Client: A phenylalanine sits in a loop near the start of my target, an Arm DNA-binding domain-containing protein from Bacteroidota.

The target reads: MRRKKGFEYGEGKYYLTIKSSPNNITLYRESKGSAVQAYFRYKGVGKDVEWQGQWNGKEFVDSQEPRHVPEMA

My starting nanobody reads: QLQLVESGGGLVQAGGSMRLSCAASGTFTINSVGWHRQAPGKQRELVARISSGGTYIDDSVKGRFTISRDNTKNTVYLQMNSLKVEDTAVYYCAADVPENYSGREYAIYWGQGTQVTVSS

Backbone model:
């Protein structure tokens, strides 16, 4: 058996969801830094943003909500 | 902006059939469209997906569900046959669209969901 079937999130990618009516929009990025920048950008313009974390192939990990924009990168 | 509208849900007896529709509006290039479902107390799961690369049907519904697309109407259909009580869930369509950046990142637009209830 090779791998689980079906639509899956991309392994290693970082996900966040903009909660809006009528449609939620899920964004994903290849790096945590890029995802955190998007997170704060949308929160900064008043969107209700849920941080999901990194998809590891089975579940989201690194799912703690970002507290600071990475400034050293 | 992109909107997805699901329709076709409702109450159906076990063994019956139902077709769900997901109509997309807006000026977006859609990479793929999938149907997901979420039963009470369970995680949302992918049921079927259609893209230019083909179709996917989850093993739990293979042989009973089919997915198709009518490009002239920007609509994706989920045909559900031989329905079981276990198929009861809210069904969501979701569209993957490329972002304007490198084209290597996607946004998933979710529909509002349509209830499918299968009674015994």
């Amino acid at each position: 058996m090779r791998r689980k079937k079906g639509f899956e999130y991309g392994e290693g990618k970082y996900y966040l969801t903009i909660k809006s009516s009528p449609n939620n929009i899920t964004l994903y990025r290849e790096s945590k830094g890029s995802a955190v920048q998007a997170y704060f950008r949308y929160k900064g313009v008043g969107k209700d943003v849920e941080w999901q974390g990194q998809w590891n192939g089975k579940e989201f990990v690194d799912s703690q909500e970002p507290r600071h924009v990475p400034e050293m990168a | 902006q992109l909107q997805l509208v699901e329709s076709g849900g409702g109450l159906v007896q076990a063994g019956g059939s139902m077709r769900l529709s997901c109509a997309a509006s807006g000026t977006f290039t859609i990479n793929s469209v999938g149907w997901h479902r979420q039963a009470p107390g369970k995680q949302r799961e992918l049921v079927a997906r259609i893209s230019s690369g083909g179709t996917y049907i989850d093993d739990s519904v293979k042989g009973r569900f089919t997915i198709s697309r009518d490009n002239t109407k920007n609509t994706v259909y989920l045909q559900m046959n031989s329905l079981k009580v276990e198929d009861t869930a809210v069904y969501y369509c979701a569209a993957d669209v490329p972002e304007n950046y490198s084209g290597r990142e996607y946004a998933i637009y979710w529909g509002q969901g349509t209830q499918v209830t299968v009674s015994s």

How do they meet?

Consultant: That ring is target Phe7, touched by binder His36, Arg49 and Ile108, among others. The binder's CDR3 loop also runs along a target strand, pairing backbones at target Thr26. Numbering is sequential along each chain, not by an antibody scheme. All structures and binding changes here are computed predictions, not observations.

Client: What happens if binder Asp96 goes to Leu, Arg104 to Asn and Ile108 to Gln? Only Ile108 has steady contacts, with target Phe7, Thr26 and Tyr28.

Consultant: Predicted binding gets weaker, so the starting design remains the reference, our best so far. No reliable pose emerges, and no single substitution can be blamed.

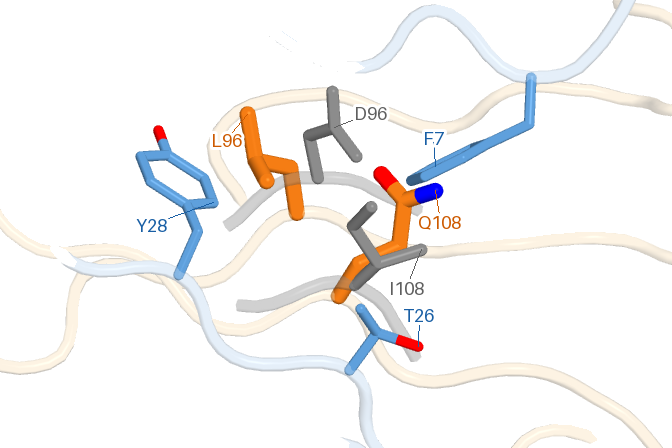
Ile108 to Gln and Asp96 to Leu near target Phe7, Thr26 and Tyr28, with old side chains gray, new ones orange and target residues blue. Throughout, dashed lines are the polar contacts of just the one model drawn; the text goes by what most predictions agree on, which may be fewer bonds.

Client: What is predicted for Ser32 to Ala with Asp96 to Ala? Neither touches the target consistently.

Consultant: Improvement. This becomes the reference. Both alanines meet target Phe7, and Ala96 also reaches target Gly6. Small nonpolar groups probably suit the ring better than polar ones, though the credit is shared.

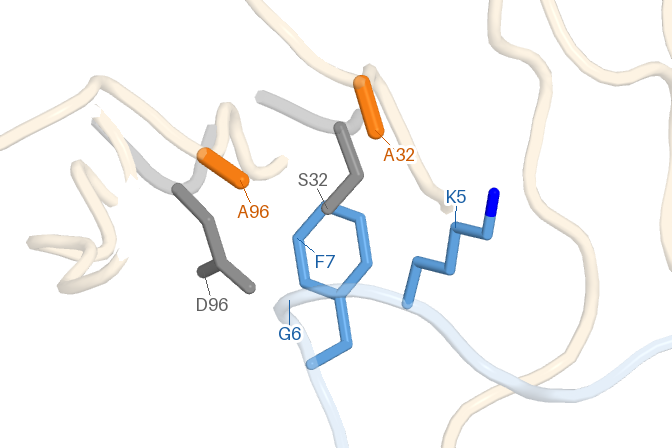
Asp96 to Ala and Ser32 to Ala near target Lys5, Gly6 and Phe7.

Client: Consider Gly34 to Arg, Tyr56 to Trp and Ala96 to Pro. Gly34 grazes target Phe7, Tyr56 hydrogen-bonds to target Lys4, and Ala96 meets target Gly6 and Phe7. Does this raise, lower or preserve binding?

Consultant: It lowers predicted binding, with no dependable pose. Arginine may crowd the ring, or proline may distort CDR3.

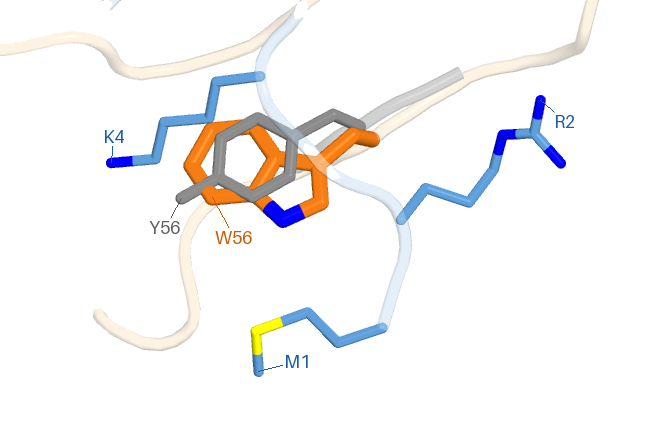
Tyr56 to Trp, laid onto the earlier design's pose, near target Met1, Arg2 and Lys4.

Client: Does Ile108 to His undermine the reference? Ile108 rests against target Phe7 and pairs backbones with target Thr26.

Consultant: Yes, it undermines modelled binding. The pose is uncertain, but a polar ring plausibly substitutes poorly for a branched hydrocarbon.

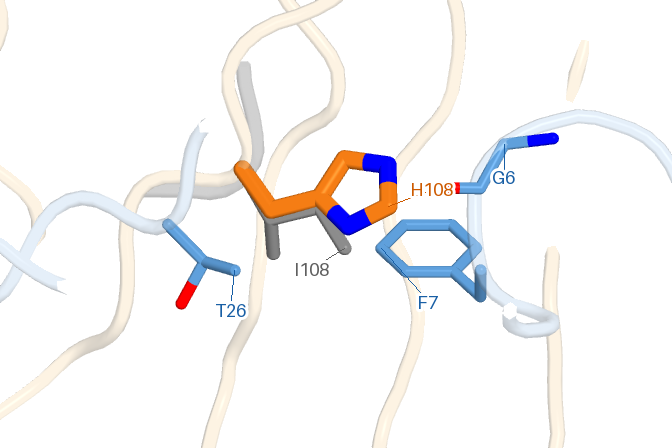
Ile108 to His near target Gly6, Phe7 and Thr26.

Client: Is the Arg49 to Glu mutant stronger or weaker? Arg49 touches target Phe7 and hydrogen-bonds to the backbone of target Arg3.

Consultant: Neither; it is predicted about on par, so Arg49 stays. Glutamate loses the hydrogen bond but keeps the ring contact, suggesting positive charge is dispensable here.

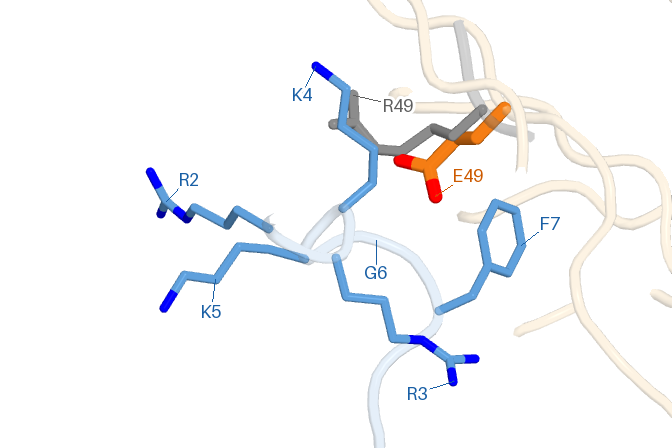
Arg49 to Glu beside the target stretch from Arg2 to Phe7.

Client: What happens with Thr29 to Pro, Asn31 to Tyr and Val33 to Met? The first two lack steady contacts, and Val33 just brushes target Phe7.

Consultant: Predicted binding improves greatly, and all three enter the reference. Tyr31 lies against target Lys5, while Pro29 and Met33 add no direct contact. Binder His36 gains a hydrogen bond to the backbone of target Phe7, and binder Gln43 and Leu46 reach target Glu59 and Glu8, respectively. The trio may seat CDR1 and the framework better.

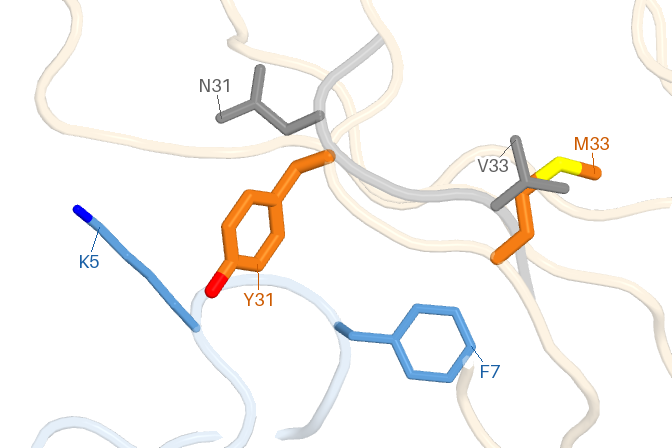
Asn31 to Tyr and Val33 to Met near target Lys5 and Phe7.

Client: Briefly, how about Tyr31 to Phe, Ala94 to Val and Arg104 to Tyr? In that order, they touch target Lys5, Phe7 and, faintly, Tyr28.

Consultant: A large predicted decline. Phe31 loses the lysine, Tyr104 finds no partner, and binder His36 loses its hydrogen bond. Val94 still meets target Phe7 but may crowd it.

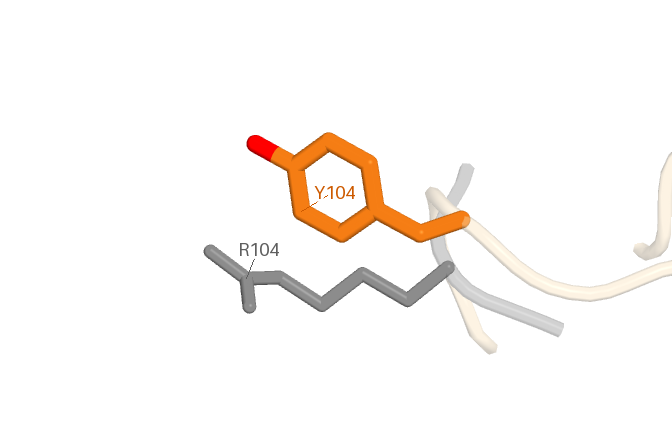
Arg104 to Tyr, with no target residue close enough to draw.

Client: Ile57 has no lasting target contact. Does Ile57 to Tyr raise, lower or preserve binding?

Consultant: It preserves computed binding, and the reference stands. Binder Trp110 picks up target Tyr9, but the new tyrosine engages nothing, which probably explains the indifference.

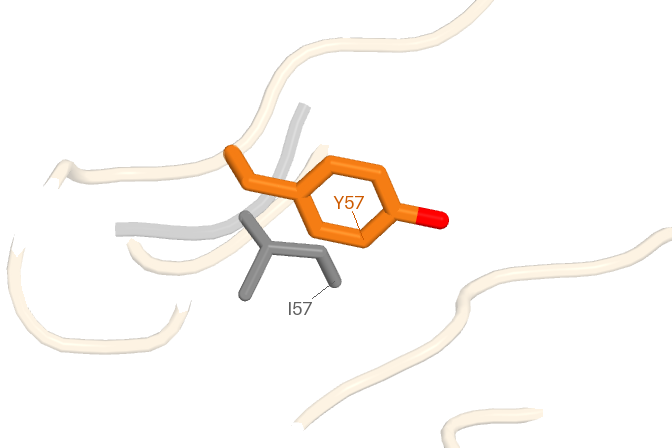
Ile57 to Tyr, with no target residue within drawing range.

Client: Do Tyr56 to Glu and Tyr106 to Ile undermine the reference? Tyr56 now has no steady partner, while Tyr106 lies against target Lys5 and Gly6.

Consultant: No, the mutant keeps pace in the predictions, though it isn't adopted. Glu56 stays unengaged, Ile106 meets target Tyr28, and binder Tyr31 loses target Lys5. Gains and losses may cancel.

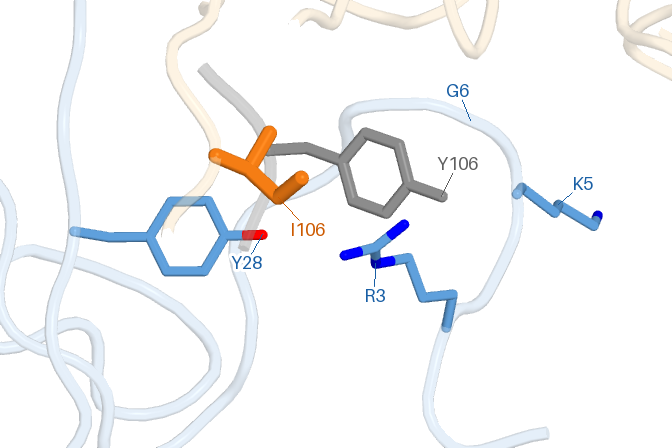
Tyr106 to Ile with target Arg3, Lys5, Gly6 and Tyr28.

Client: Ala96 sits against target Phe7. Is the Ala96 to Tyr mutant stronger or weaker?

Consultant: Far weaker, by prediction. Tyrosine still touches the ring, but binder His36 loses both its packing and its hydrogen bond there. The bulk probably pushes target Phe7 out of its seat.

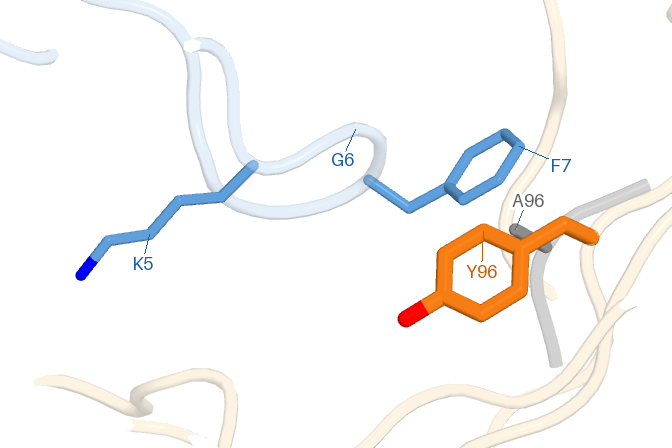
Ala96 to Tyr near target Lys5, Gly6 and Phe7.

Client: What happens with Ile108 to Val? The isoleucine contacts target Gly6 and Phe7 and pairs with target Thr26.

Consultant: Modelled binding gets weaker. Valine keeps the backbone pairing and ring contact but loses target Gly6, and binder His36 loses its hydrogen bond. Isoleucine's extra carbon apparently fills useful space.

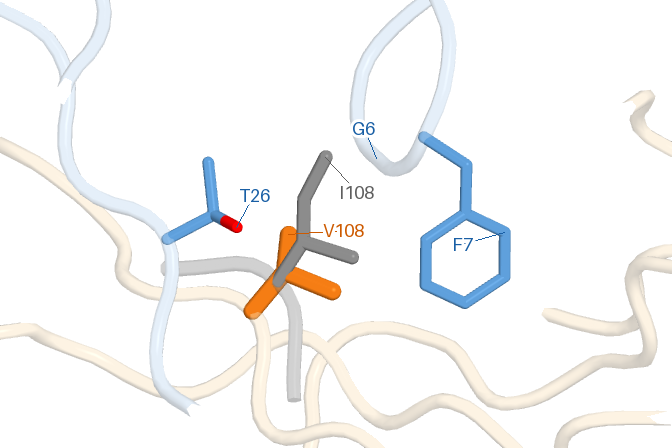
Ile108 to Val near target Gly6, Phe7 and Thr26.

Client: Sum up Gly34 to Glu, Glu105 to Arg and Tyr109 to Asp. Gly34 skims target Phe7, Glu105 touches target Tyr28 and salt-bridges target Arg29, and Tyr109 covers target Ile25.

Consultant: A steep predicted decline, with no trustworthy pose. Repulsion from target Arg29, charge beside the phenylalanine and lost hydrophobic packing are all candidates.

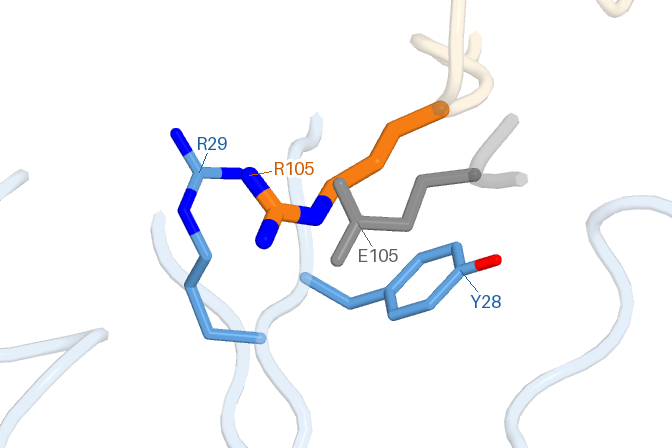
Glu105 to Arg near target Tyr28 and Arg29.

Client: Consider Tyr31 to Glu with Ala95 to Met. Tyr31 leans on target Lys5, and Ala95 hardly reaches target Phe7. Is binding raised, lowered or preserved?

Consultant: Lowered, in the predictions, although Glu31 forms a salt bridge with that lysine and Met95 remains marginal. An exposed charge pair may be worth less than aromatic packing, but methionine could also be responsible.

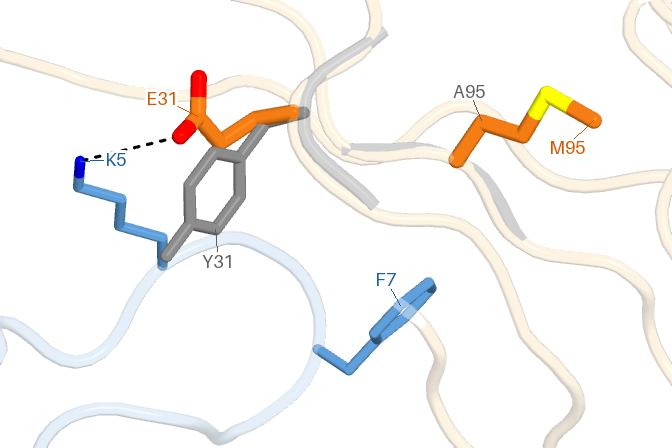
Tyr31 to Glu and Ala95 to Met near target Lys5 and Phe7.

Client: Do Ala96 to Leu and Ile108 to Val undermine the reference? Both touch target Phe7, and Ile108 also meets target Gly6 and Thr26.

Consultant: Yes, expected binding falls. Leu96 touches the ring, while Val108 keeps only its backbone pairing. Valine is unfavorable alone, and extra bulk at 96 apparently doesn't compensate.

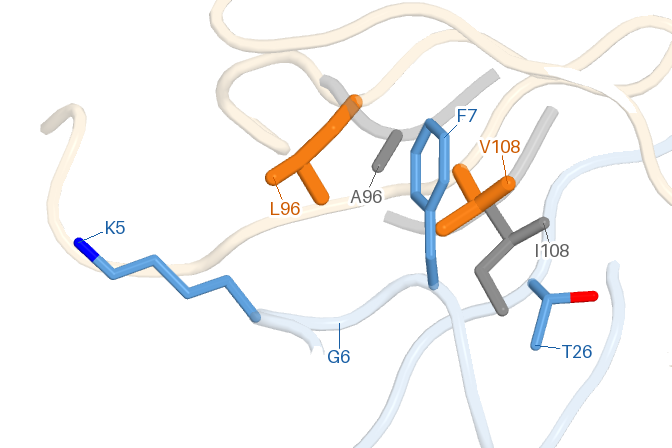
Ile108 to Val and Ala96 to Leu near target Lys5, Gly6, Phe7 and Thr26.

Client: Met33 only grazes target Phe7. Is Met33 to Tyr stronger or weaker?

Consultant: Weaker, as computed. Tyrosine is equally peripheral, yet binder Tyr31, His36 and Leu46 lose interactions with the target loop, suggesting an indirect effect through CDR1's shape.

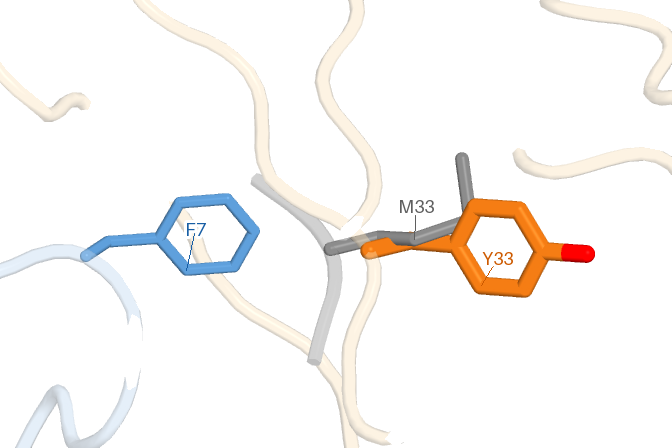
Met33 to Tyr near target Phe7.

Client: What happens with Ala32 to Trp? The alanine nestles against target Phe7.

Consultant: Predicted binding weakens. The pose shifts, tryptophan finds no steady contact, and binder Ala94 loses the ring too. There is probably no room for so large a group.

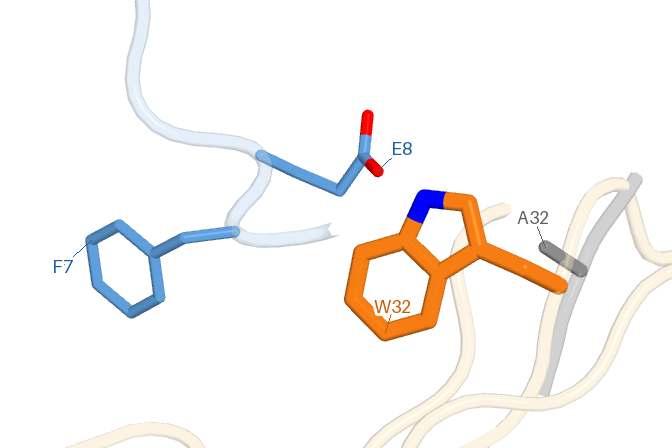
Ala32 to Trp near target Phe7 and Glu8.

Client: A verdict on the prediction on Arg49 to Ser? Arg49 now touches target Lys4 and Phe7 and salt-bridges target Glu8.

Consultant: Decline. Serine keeps the ring contact and hydrogen-bonds to the backbone of target Lys5, but the salt bridge goes. Since glutamate is tolerated in an earlier reference, length may matter as well as any charge pairing.

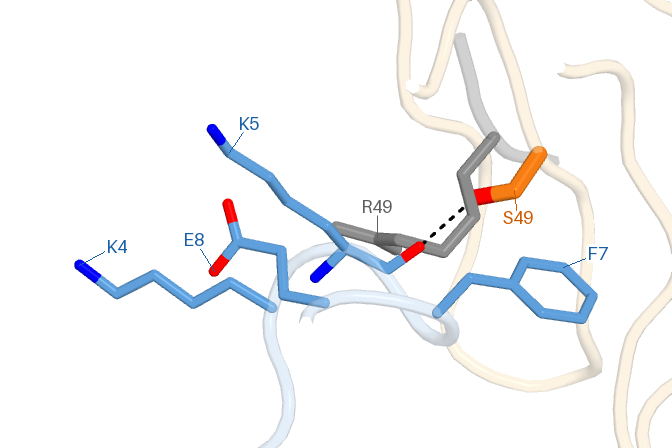
Arg49 to Ser near target Lys4, Lys5, Phe7 and Glu8.

Client: Take Ala96 to Pro with Asn100 to Asp. Ala96 meets target Phe7, and Asn100 has no regular partner. Does binding rise, fall or hold?

Consultant: It is predicted to fall sharply. Pro96 touches target Gly6 and Phe7, Asp100 stays free, and binder Tyr31 loses target Lys5. Those contacts hardly explain so large a drop; proline may strain the backbone.

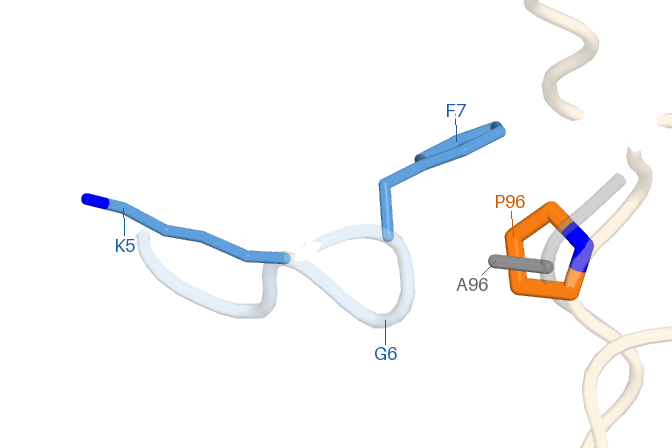
Ala96 to Pro near target Lys5, Gly6 and Phe7.

Client: Does Glu105 to Leu undermine the reference? Glu105 lies against target Tyr28 and salt-bridges target Arg29.

Consultant: No, it builds on it, with better predicted binding, and becomes the reference. Leucine packs against both residues, while binder Glu99 supplies a salt bridge to target Arg29. Covering the tyrosine ring and arginine's hydrocarbon stem seemingly outweighs the lost charge pair.

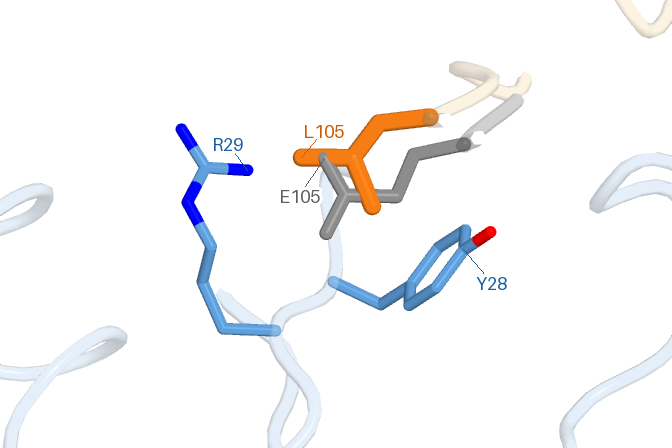
Glu105 to Leu near target Tyr28 and Arg29.

Client: Which design comes out best overall?

Consultant: That one, predicted to bind far better than the start. It carries Thr29 to Pro, Asn31 to Tyr, Ser32 to Ala, Val33 to Met, Asp96 to Ala and Glu105 to Leu.

It reads: QLQLVESGGGLVQAGGSMRLSCAASGTFPIYAMGWHRQAPGKQRELVARISSGGTYIDDSVKGRFTISRDNTKNTVYLQMNSLKVEDTAVYYCAAAVPENYSGRLYAIYWGQGTQVTVSS

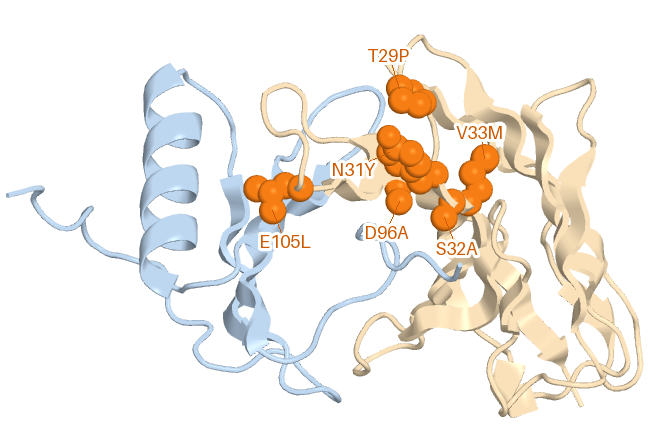
The whole final complex, with the target pale blue, the binder pale orange and side chains that differ from the start as orange spheres.

Client: So what does this target want from a binder?

Consultant: The predictions favor a snug pocket around target Phe7: small alanines at binder positions 32, 94 and 96, isoleucine at 108, and His36 hydrogen-bonding to the target backbone. At the rim, they favor binder Tyr31 against target Lys5 and a long side chain at 49, where arginine pairs with target Glu8.

Along the strand, binder Ile108 and Trp110 pair backbones with target Thr26 and Asn24, and binder Tyr109 covers target Ile25. Target Tyr28 and Arg29 suit a hydrophobic leucine at binder position 105, with binder Glu99 providing the countercharge.

They disfavor bulky aromatics at binder positions 32, 33 and 96, a shorter or polar residue at 108, and serine at 49. Proline at 96 and charge at 34 also look risky, though both appear only alongside other substitutions.